Editing an antibody Fv against a bacterial phosphotransferase IIA component

The target is the bacterial lichenan-specific phosphotransferase enzyme IIA component: MEELEMQIMNIIVNAGDCKNHAYEALKKAKEKKYEEAEKEMELAEDAIARAHDYQTAMIQKEASGEKVEFSVLFVHAQDHLMTTMSEKNLIQEIIELRKSINC

The starting antibody Fv is: VH: EVQLVESGGGLVQPGGSLRLSCAASGFTLLNYEMHWVRQAPGKGLEWVAYINAIAGRTSYADSVKGRFTISADTSKNTAYLQMNSLRAEDTAVYYCARFGYSSGSSGGSYLSPDGHYWGQGTLVTVSS VL: DIQMTQSPSSLSASVGDRVTITCRASQSRKFYLAWYQQKPGKAPKLLIYSADKLASGVPSRFSGSRSGTDFTLTISSLQPEDFATYYCQQMGVRSSTFGQGTKVEIK

Co-folded model of the target and the binder:
Amino acid sequence: MEELEMQIMNIIVNAGDCKNHAYEALKKAKEKKYEEAEKEMELAEDAIARAHDYQTAMIQKEASGEKVEFSVLFVHAQDHLMTTMSEKNLIQEIIELRKSINC
Amino acid sequence: EVQLVESGGGLVQPGGSLRLSCAASGFTLLNYEMHWVRQAPGKGLEWVAYINAIAGRTSYADSVKGRFTISADTSKNTAYLQMNSLRAEDTAVYYCARFGYSSGSSGGSYLSPDGHYWGQGTLVTVSS
Amino acid sequence: DIQMTQSPSSLSASVGDRVTITCRASQSRKFYLAWYQQKPGKAPKLLIYSADKLASGVPSRFSGSRSGTDFTLTISSLQPEDFATYYCQQMGVRSSTFGQGTKVEIK
Repeated sequence: MEELEMQIMNIIVNAGDCKNHAYEALKKAKEKKYEEAEKEMELAEDAIARAHDYQTAMIQKEASGEKVEFSVLFVHAQDHLMTTMSEKNLIQEIIELRKSINC
Repeated sequence: EVQLVESGGGLVQPGGSLRLSCAASGFTLLNYEMHWVRQAPGKGLEWVAYINAIAGRTSYADSVKGRFTISADTSKNTAYLQMNSLRAEDTAVYYCARFGYSSGSSGGSYLSPDGHYWGQGTLVTVSS
Repeated sequence: DIQMTQSPSSLSASVGDRVTITCRASQSRKFYLAWYQQKPGKAPKLLIYSADKLASGVPSRFSGSRSGTDFTLTISSLQPEDFATYYCQQMGVRSSTFGQGTKVEIK
């Protein structure tokens, strides 16, 4: 698999992992299992950090003067990453709210 | 079946340089995050460096930043630690390790015991 | 940058004793903590991962727990083979930090 394709796929996979862990954390918080929810959110944070590393690698390649080919899959990866980050951040706030309400 | 073998240790004078190798077998090194950890004689473990070759990401402990460089050669399935401007306090056994993270795929996190592997270590002595 | 404070630095104990070793970490990574056992001349051996999960093949007398940023390794009934040095490790995304180590010696 070419390096660019590997970077794009790693963005998609790790953003997907982040989303899955964030929604699992929300499920645990609804069940008042806040320690398990916290564990899932840590896994989500790790996944989004890895996705950002692959995005950064692509940005650094373009900044060094290399041509980065535009593709639908590339756009999908960027959109997936951005929407996932937003969902994760909102879920984190929702979990904190649930914790404060249920003492 | 998974094996990490360090080599390249030895005696070197302060200010000198040395390159350590970590040959991997039983897995493809490119697909994993790799680390160097050192242990001075009679002392504790100290993390030194990290590489994710696919992401082109490296990271270093403050004590070695600017002097050490971690790299990987995927054709030889080997990671390297280039150590420059060596000091007496760099004297240690150097281990390479895989801590359960997998670059390029989900799952291989620190949370998996099946992903933890250490080499046998190679001794670096920095002395006049 | 994560700081790990491990205590005690050493302890003396007899076979059969309960032994407790503590690490305190920054708040940033609560569930990426491991415990290792190391004997002289050997690479560290993983005992506990994810703060409280027992690694494969490790005896059940070993356990890990967490309370806030305080992490504890407990050996419920010390055996002769448990005299070793123990380290905690906190794993970041792109880095790692070890505690200073605890040497467990025969009383």

The site is helical. It includes target M6, Q7, N10, V13, N14 and D17, and a highly charged stretch where acidic E35, E38, E42, D46 and D53 lie among K39, L43, A49, R50, Y54 and A57. Numbering runs sequentially along each chain. All structures and binding changes here are computed predictions, not measurements. Each round edits the current lead, initially the starting design, which has no reliably modelled position on the target.

What would you expect from light-chain K30L and K53E in round 1? Expect weaker predicted binding. The edits replace lysines in CDR-L1 and CDR-L2 with a hydrophobic and an acidic side chain. Neither design is placed reliably, so contacts cannot explain the loss, and both edits are dropped.

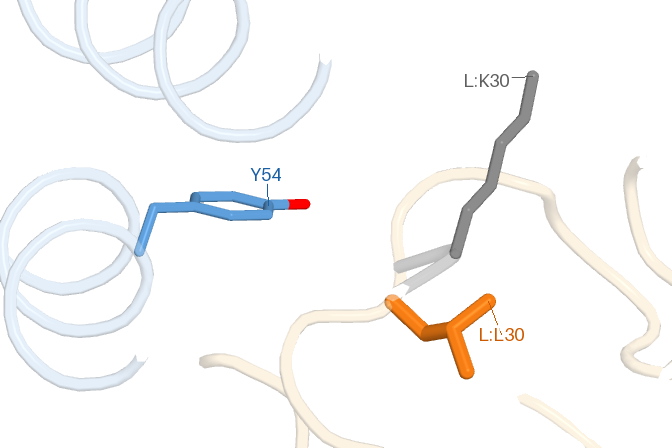
Light-chain K30L near target Y54, with the old binder laid onto the new pose; old side chains are gray, new ones orange and target residues blue. Only one of the repeated predictions is pictured each time, with dashes for its possible hydrogen bonds; the discussion ignores those that don't recur across predictions.

What do heavy-chain S106H and light-chain R94D do to the interaction in round 2? They are predicted to loosen it. CDR-H3 gains a ring and CDR-L3 swaps a positive charge for a negative one. That may suit an acidic surface poorly, but there is no trustworthy structure to check. The starting design stays.

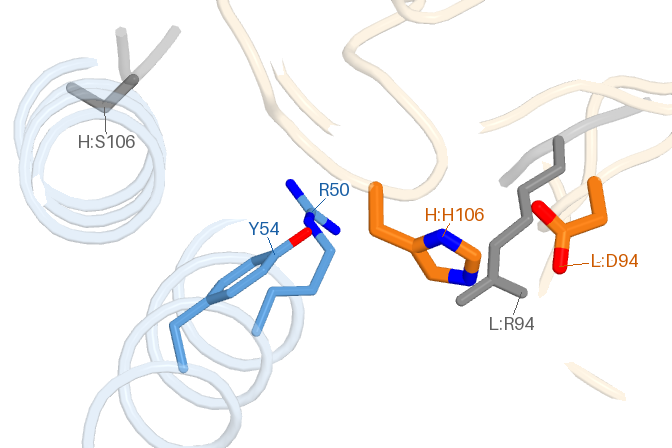
Heavy-chain S106H and light-chain R94D with target R50 and Y54, the old binder overlaid on the new pose.

Are heavy-chain G104S and light-chain R94S, in round 3, neutral for binding? No, they are predicted to be detrimental. Serines replace a flexible CDR-H3 glycine and the CDR-L3 arginine. The placement remains too uncertain to show which matters, and neither is kept.

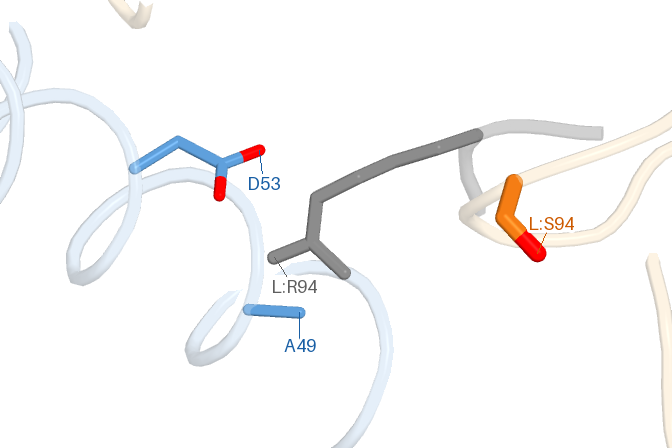
Light-chain R94S with target A49 and D53.

Is binding preserved, improved or reduced after light-chain R29G in round 4? Reduced, by prediction. This lone edit shows that arginine is favored over glycine at this CDR-L1 position. Lost charge or a floppier loop could be responsible, though no dependable contacts settle it. The arginine stays.

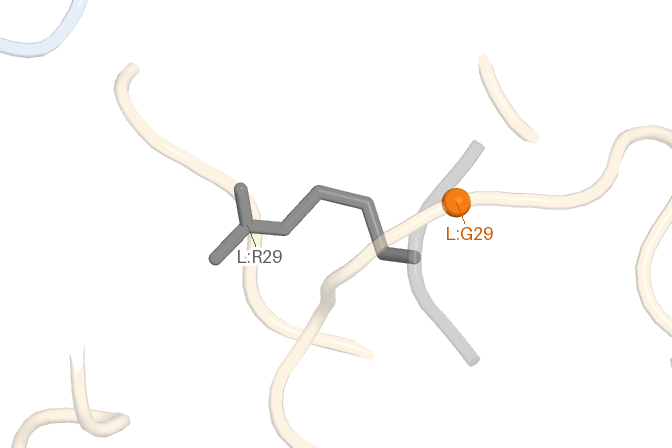
Light-chain R29G, the old binder overlaid on the new pose, with no target residue near enough to draw.

Assume round 5 introduces heavy-chain G104L and L111W with light-chain K30Y and F31E. Is binding predicted to drop? Yes, it is. CDR-H3 gains bulk, while CDR-L1 loses a positive charge and gains a negative one. With four edits and no credible placement, the cause is unclear. All are discarded.

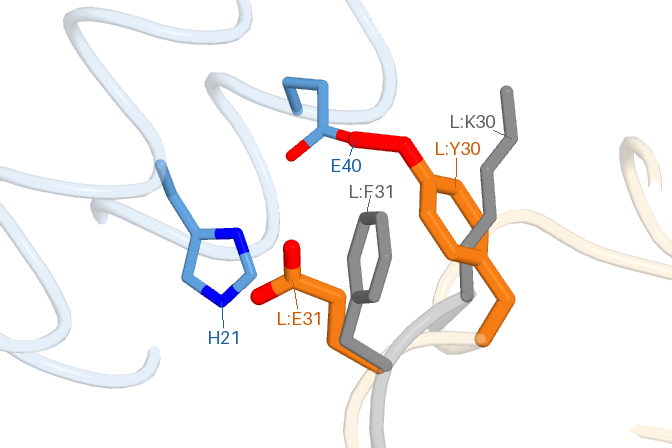
Light-chain F31E and K30Y with target H21 and E40, the old binder overlaid on the new pose.

What would you expect from heavy-chain S106K in round 6? Expect stronger predicted binding. The Fv now takes up a definable position, although the new CDR-H3 lysine only grazes target N10. So slight a contact does not explain the gain; extra positive charge may help against an acidic target. This variant becomes the current lead.

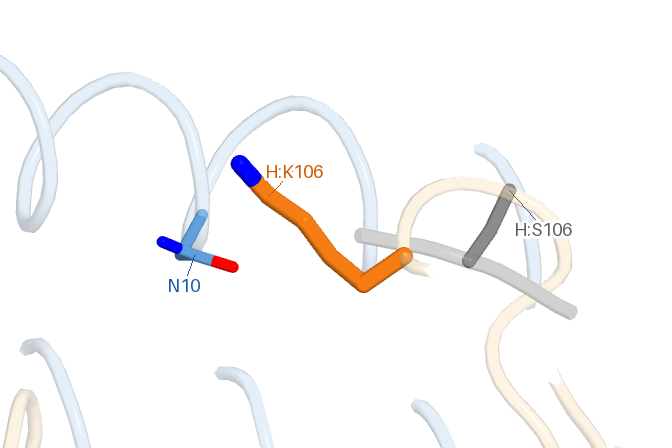
Heavy-chain S106K with target N10, the old binder overlaid on the new pose.

What do heavy-chain I54G and light-chain K53E do to the interaction in round 7? They tighten it in the model. In CDR-H2, isoleucine rests against target M6, Q7 and Y54; glycine gives up that packing but keeps the backbone hydrogen bond to Q7. In CDR-L2, a lysine uncomfortably near target K39 becomes a glutamate that lightly touches it. Relief of repulsion plausibly outweighs the lost packing, though the edits are not separated. The same K53E is part of round 1's losing pair, so context seems to matter. Both edits join the current lead.

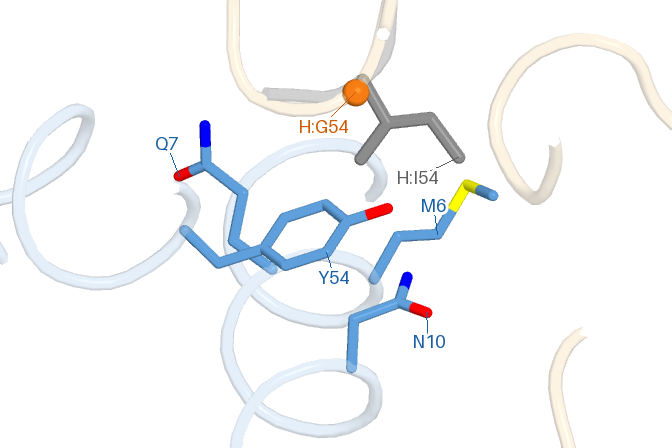
Heavy-chain I54G with target M6, Q7, N10 and Y54.

Are light-chain K30P and A55D neutral in round 8? No, they are predicted to be highly detrimental. In the current lead, light-chain K30 packs against target E38, forms a salt bridge with it, and makes a backbone hydrogen bond to target E42. Light-chain A55, in CDR-L2, has no lasting contact. After the edits, the Fv can no longer be placed reliably. Proline lacks both the charge and a backbone NH, making it the likelier culprit, although the added acid may contribute. Neither is kept.

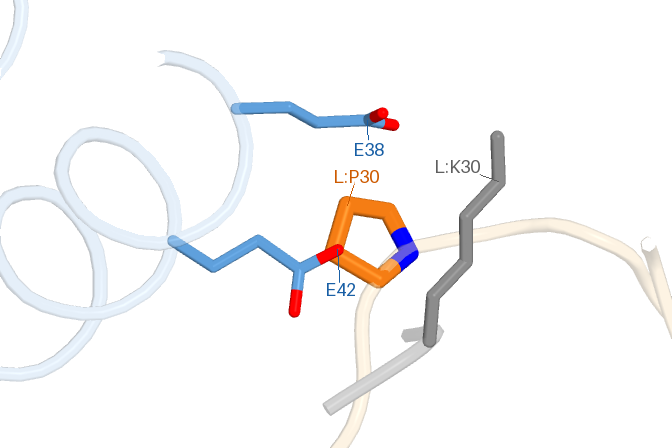
Light-chain K30P with target E38 and E42, the variant overlaid on the earlier design's pose.

Is binding preserved, improved or reduced after light-chain F31Y and Y32F in round 9? Improved, by prediction. Light-chain Y31 retains the packing against target E38, K39 and E42 and the backbone hydrogen bond to E42, while trading packing against target E35 for a hydrogen bond to its backbone. Light-chain F32 keeps contact with target E42 and D46 and adds L43. The swap seems to put a hydroxyl where it has a partner and a plain ring beside a hydrophobic residue. Both CDR-L1 edits carry forward.

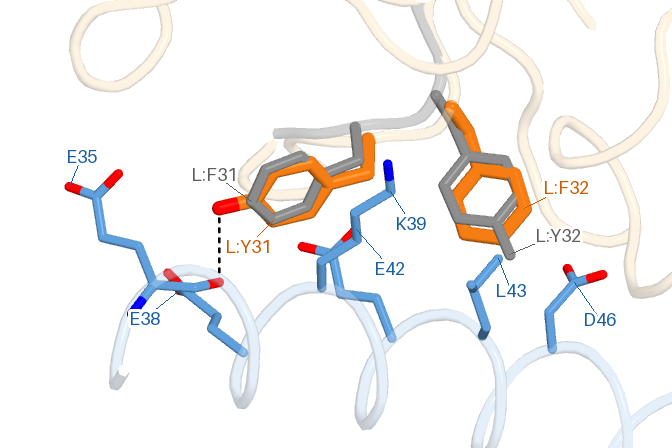
Light-chain F31Y and Y32F with target E35, E38, K39, E42, L43 and D46.

Assume round 10 introduces heavy-chain K106S with light-chain F32Y, M91Y and R94Y. Is binding predicted to drop? Yes, a drop is predicted. Light-chain Y94 packs against target D53 and hydrogen-bonds to it and to the target A49 backbone, but forfeits arginine's salt bridge with D53. Light-chain Y32 gains a hydrogen bond to target D46 and loses packing against E42. Heavy-chain 106 and light-chain 91 make no stable contact before or after.

Elsewhere, light-chain V93 gains packing against target D46, but light-chain R29 loses its salt bridge to that residue. Packing also disappears between light-chain K30 and target E38, and between heavy-chain E33 and target R50. The new hydrogen bonds apparently fail to repay the lost charge pairs, and the current lead stands.

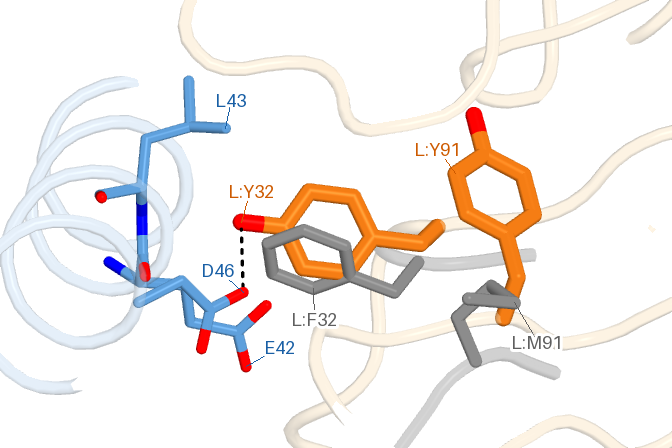
Light-chain F32Y and M91Y with target E42, L43 and D46.

What would you expect from heavy-chain G104L and K106G with light-chain K30L and R94Y in round 11? Expect much weaker predicted binding. The Fv sits differently. Light-chain L30 merely brushes target L43, losing lysine's hold on E38 and E42, and light-chain Y94 again replaces the salt bridge to target D53 with packing and a hydrogen bond. Heavy-chain 104 loses its faint contact with target V13 and D17, while heavy-chain 106 stays unengaged. Removing the charged light-chain anchors may be what lets the Fv move. Nothing carries forward.

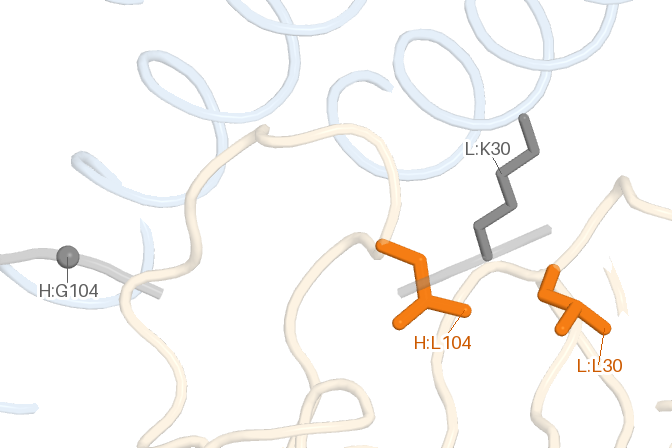
Light-chain K30L and heavy-chain G104L, the old binder overlaid on the new pose, with no target residue near enough to draw.

What do heavy-chain S109Y and light-chain M91Y do to the interaction in round 12? They are predicted to loosen it. Heavy-chain 109, previously unengaged in CDR-H3, now lies against target L43, while light-chain 91 in CDR-L3 still finds no steady partner. Heavy-chain Y110 and light-chain V93 gain packing against target D46, and heavy-chain E33 loses packing against target R50. These contacts do not readily explain the decline: touching more of the target is no guarantee of improvement. The current lead is unchanged.

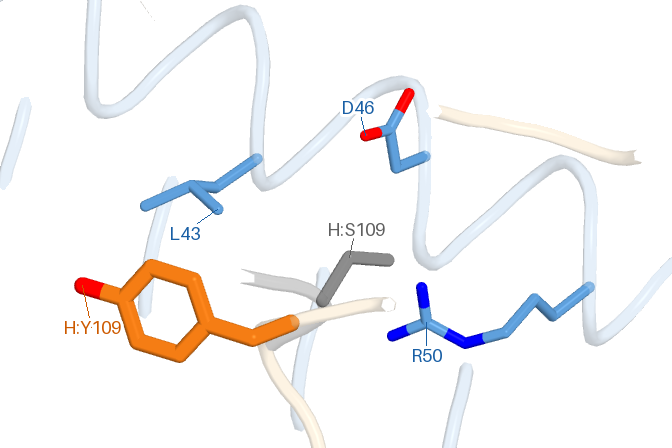
Heavy-chain S109Y with target L43, D46 and R50.

Are heavy-chain G104L, K106G and Y110K with light-chain V93P neutral in round 13? No, they are predicted to be beneficial. Where glycine only skims target V13 and D17, heavy-chain L104 packs against target M6 and N10. Heavy-chain K110 replaces an unengaged tyrosine and forms a salt bridge with target D46, despite lying near the like charge of target R50. Heavy-chain 106 still has no steady contact, and light-chain 93 still just grazes target D46 and A49.

Light-chain S50 also gains a hydrogen bond to target K39 and light-chain R94 gains packing against target D53, while heavy-chain E33 loses its packing and salt bridge with target R50. The new charge pair and leucine packing plausibly drive the gain, but G104L also appears in the losing rounds 5 and 11, so it cannot take the credit alone. All four edits enter the current lead.

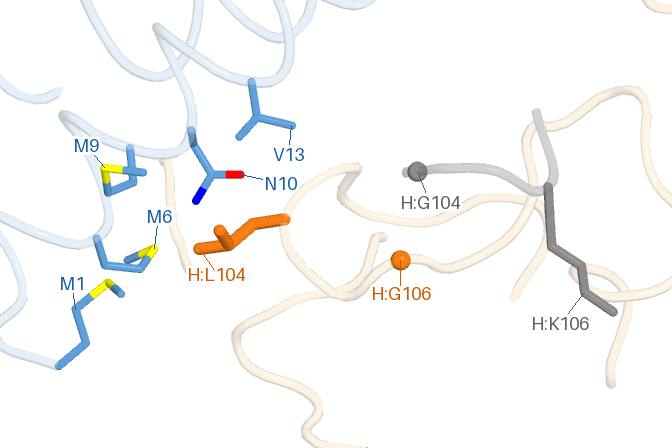
Heavy-chain G104L and K106G with target M1, M6, M9, N10 and V13, the old binder overlaid on the new pose.

Is binding preserved, improved or reduced after heavy-chain Y50K in round 14? Sharply reduced, by prediction. This CDR-H2 tyrosine only brushes target D53, and lysine makes no stable contact. Light-chain R94 loses its packing against target D53, and target K39 exchanges a hydrogen bond with light-chain S50 for a salt bridge with light-chain D52. The direct contact hardly explains so large a loss; the ring may instead support the neighboring loops. The tyrosine stays.

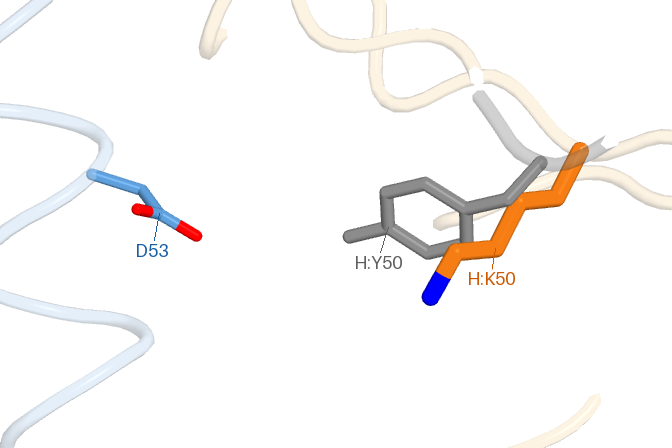
Heavy-chain Y50K with target D53.

Assume round 15 introduces heavy-chain L104G with light-chain K30S, F32Y and E53K. Is binding predicted to drop? Yes, and steeply. Heavy-chain G104 loses the packing against target M6 and N10. Light-chain S30 keeps the backbone hydrogen bond to target E42 but loses the packing and salt bridge with E38, and light-chain Y32 retains only target L43. Light-chain K53 turns a salt bridge with target K39 into a meeting of like charges.

The Fv shifts, and the other losses include the hydrogen bond from light-chain Y31 to target E35 and the packing of heavy-chain L111 against target L43. New contacts, including those from light-chain S50 and D52 to target K39, apparently cannot compensate. No single edit can be blamed, and none is kept.

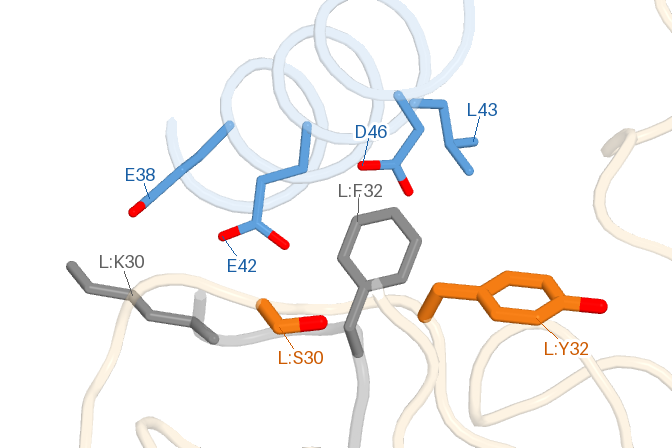
Light-chain F32Y and K30S with target E38, E42, L43 and D46.

The best design is the one from round 13, carrying heavy-chain I54G, G104L, S106G and Y110K and light-chain F31Y, Y32F, K53E and V93P. It is predicted to bind far better than the start, with moderate confidence in the modelled interface.

Its sequence is: VH: EVQLVESGGGLVQPGGSLRLSCAASGFTLLNYEMHWVRQAPGKGLEWVAYINAGAGRTSYADSVKGRFTISADTSKNTAYLQMNSLRAEDTAVYYCARFGYSSLSGGGSKLSPDGHYWGQGTLVTVSS VL: DIQMTQSPSSLSASVGDRVTITCRASQSRKYFLAWYQQKPGKAPKLLIYSADELASGVPSRFSGSRSGTDFTLTISSLQPEDFATYYCQQMGPRSSTFGQGTKVEIK

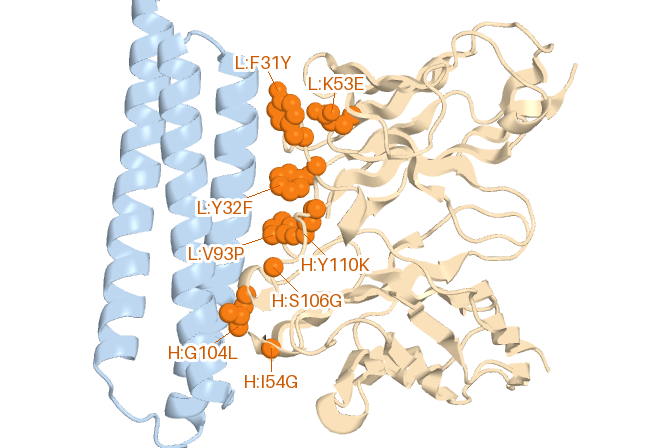
The whole final complex, with the target pale blue, the binder pale orange and side chains that differ from the start as orange spheres.

The predictions favor a binder that meets the target's row of acids with well-placed positive charges. Light-chain framework R66 pairs with target E35, light-chain K30 with target E38, light-chain R29 and heavy-chain K110 with target D46, and light-chain R94 and heavy-chain R57 with target D53. Target K39 interrupts that row and is best met by acidic or polar partners, here light-chain E53 and S50.

Around these pairs, the predictions favor aromatic rings at light-chain 31 and 32, tyrosine then phenylalanine, lying across target E42. Leucines suit heavy-chain 30 and 104 beside target M6, and heavy-chain 111 beside target K39 and L43. Small or polar heavy-chain residues complete the interface: N52, G54 and S103 hydrogen-bond to target Y54, Q7 and N14 respectively, and heavy-chain A55 fits against target D53 and Y54.

The predictions disfavor glycine at light-chain 29 and lysine at heavy-chain 50, each tested alone. Every variant that replaces light-chain K30 or R94, or puts tyrosine at light-chain 91, also fares worse, though always alongside other edits. On this evidence, avoid trading salt bridges for extra bulk, placing a positive charge beside target K39, or assuming that a residue with little target contact is free to change.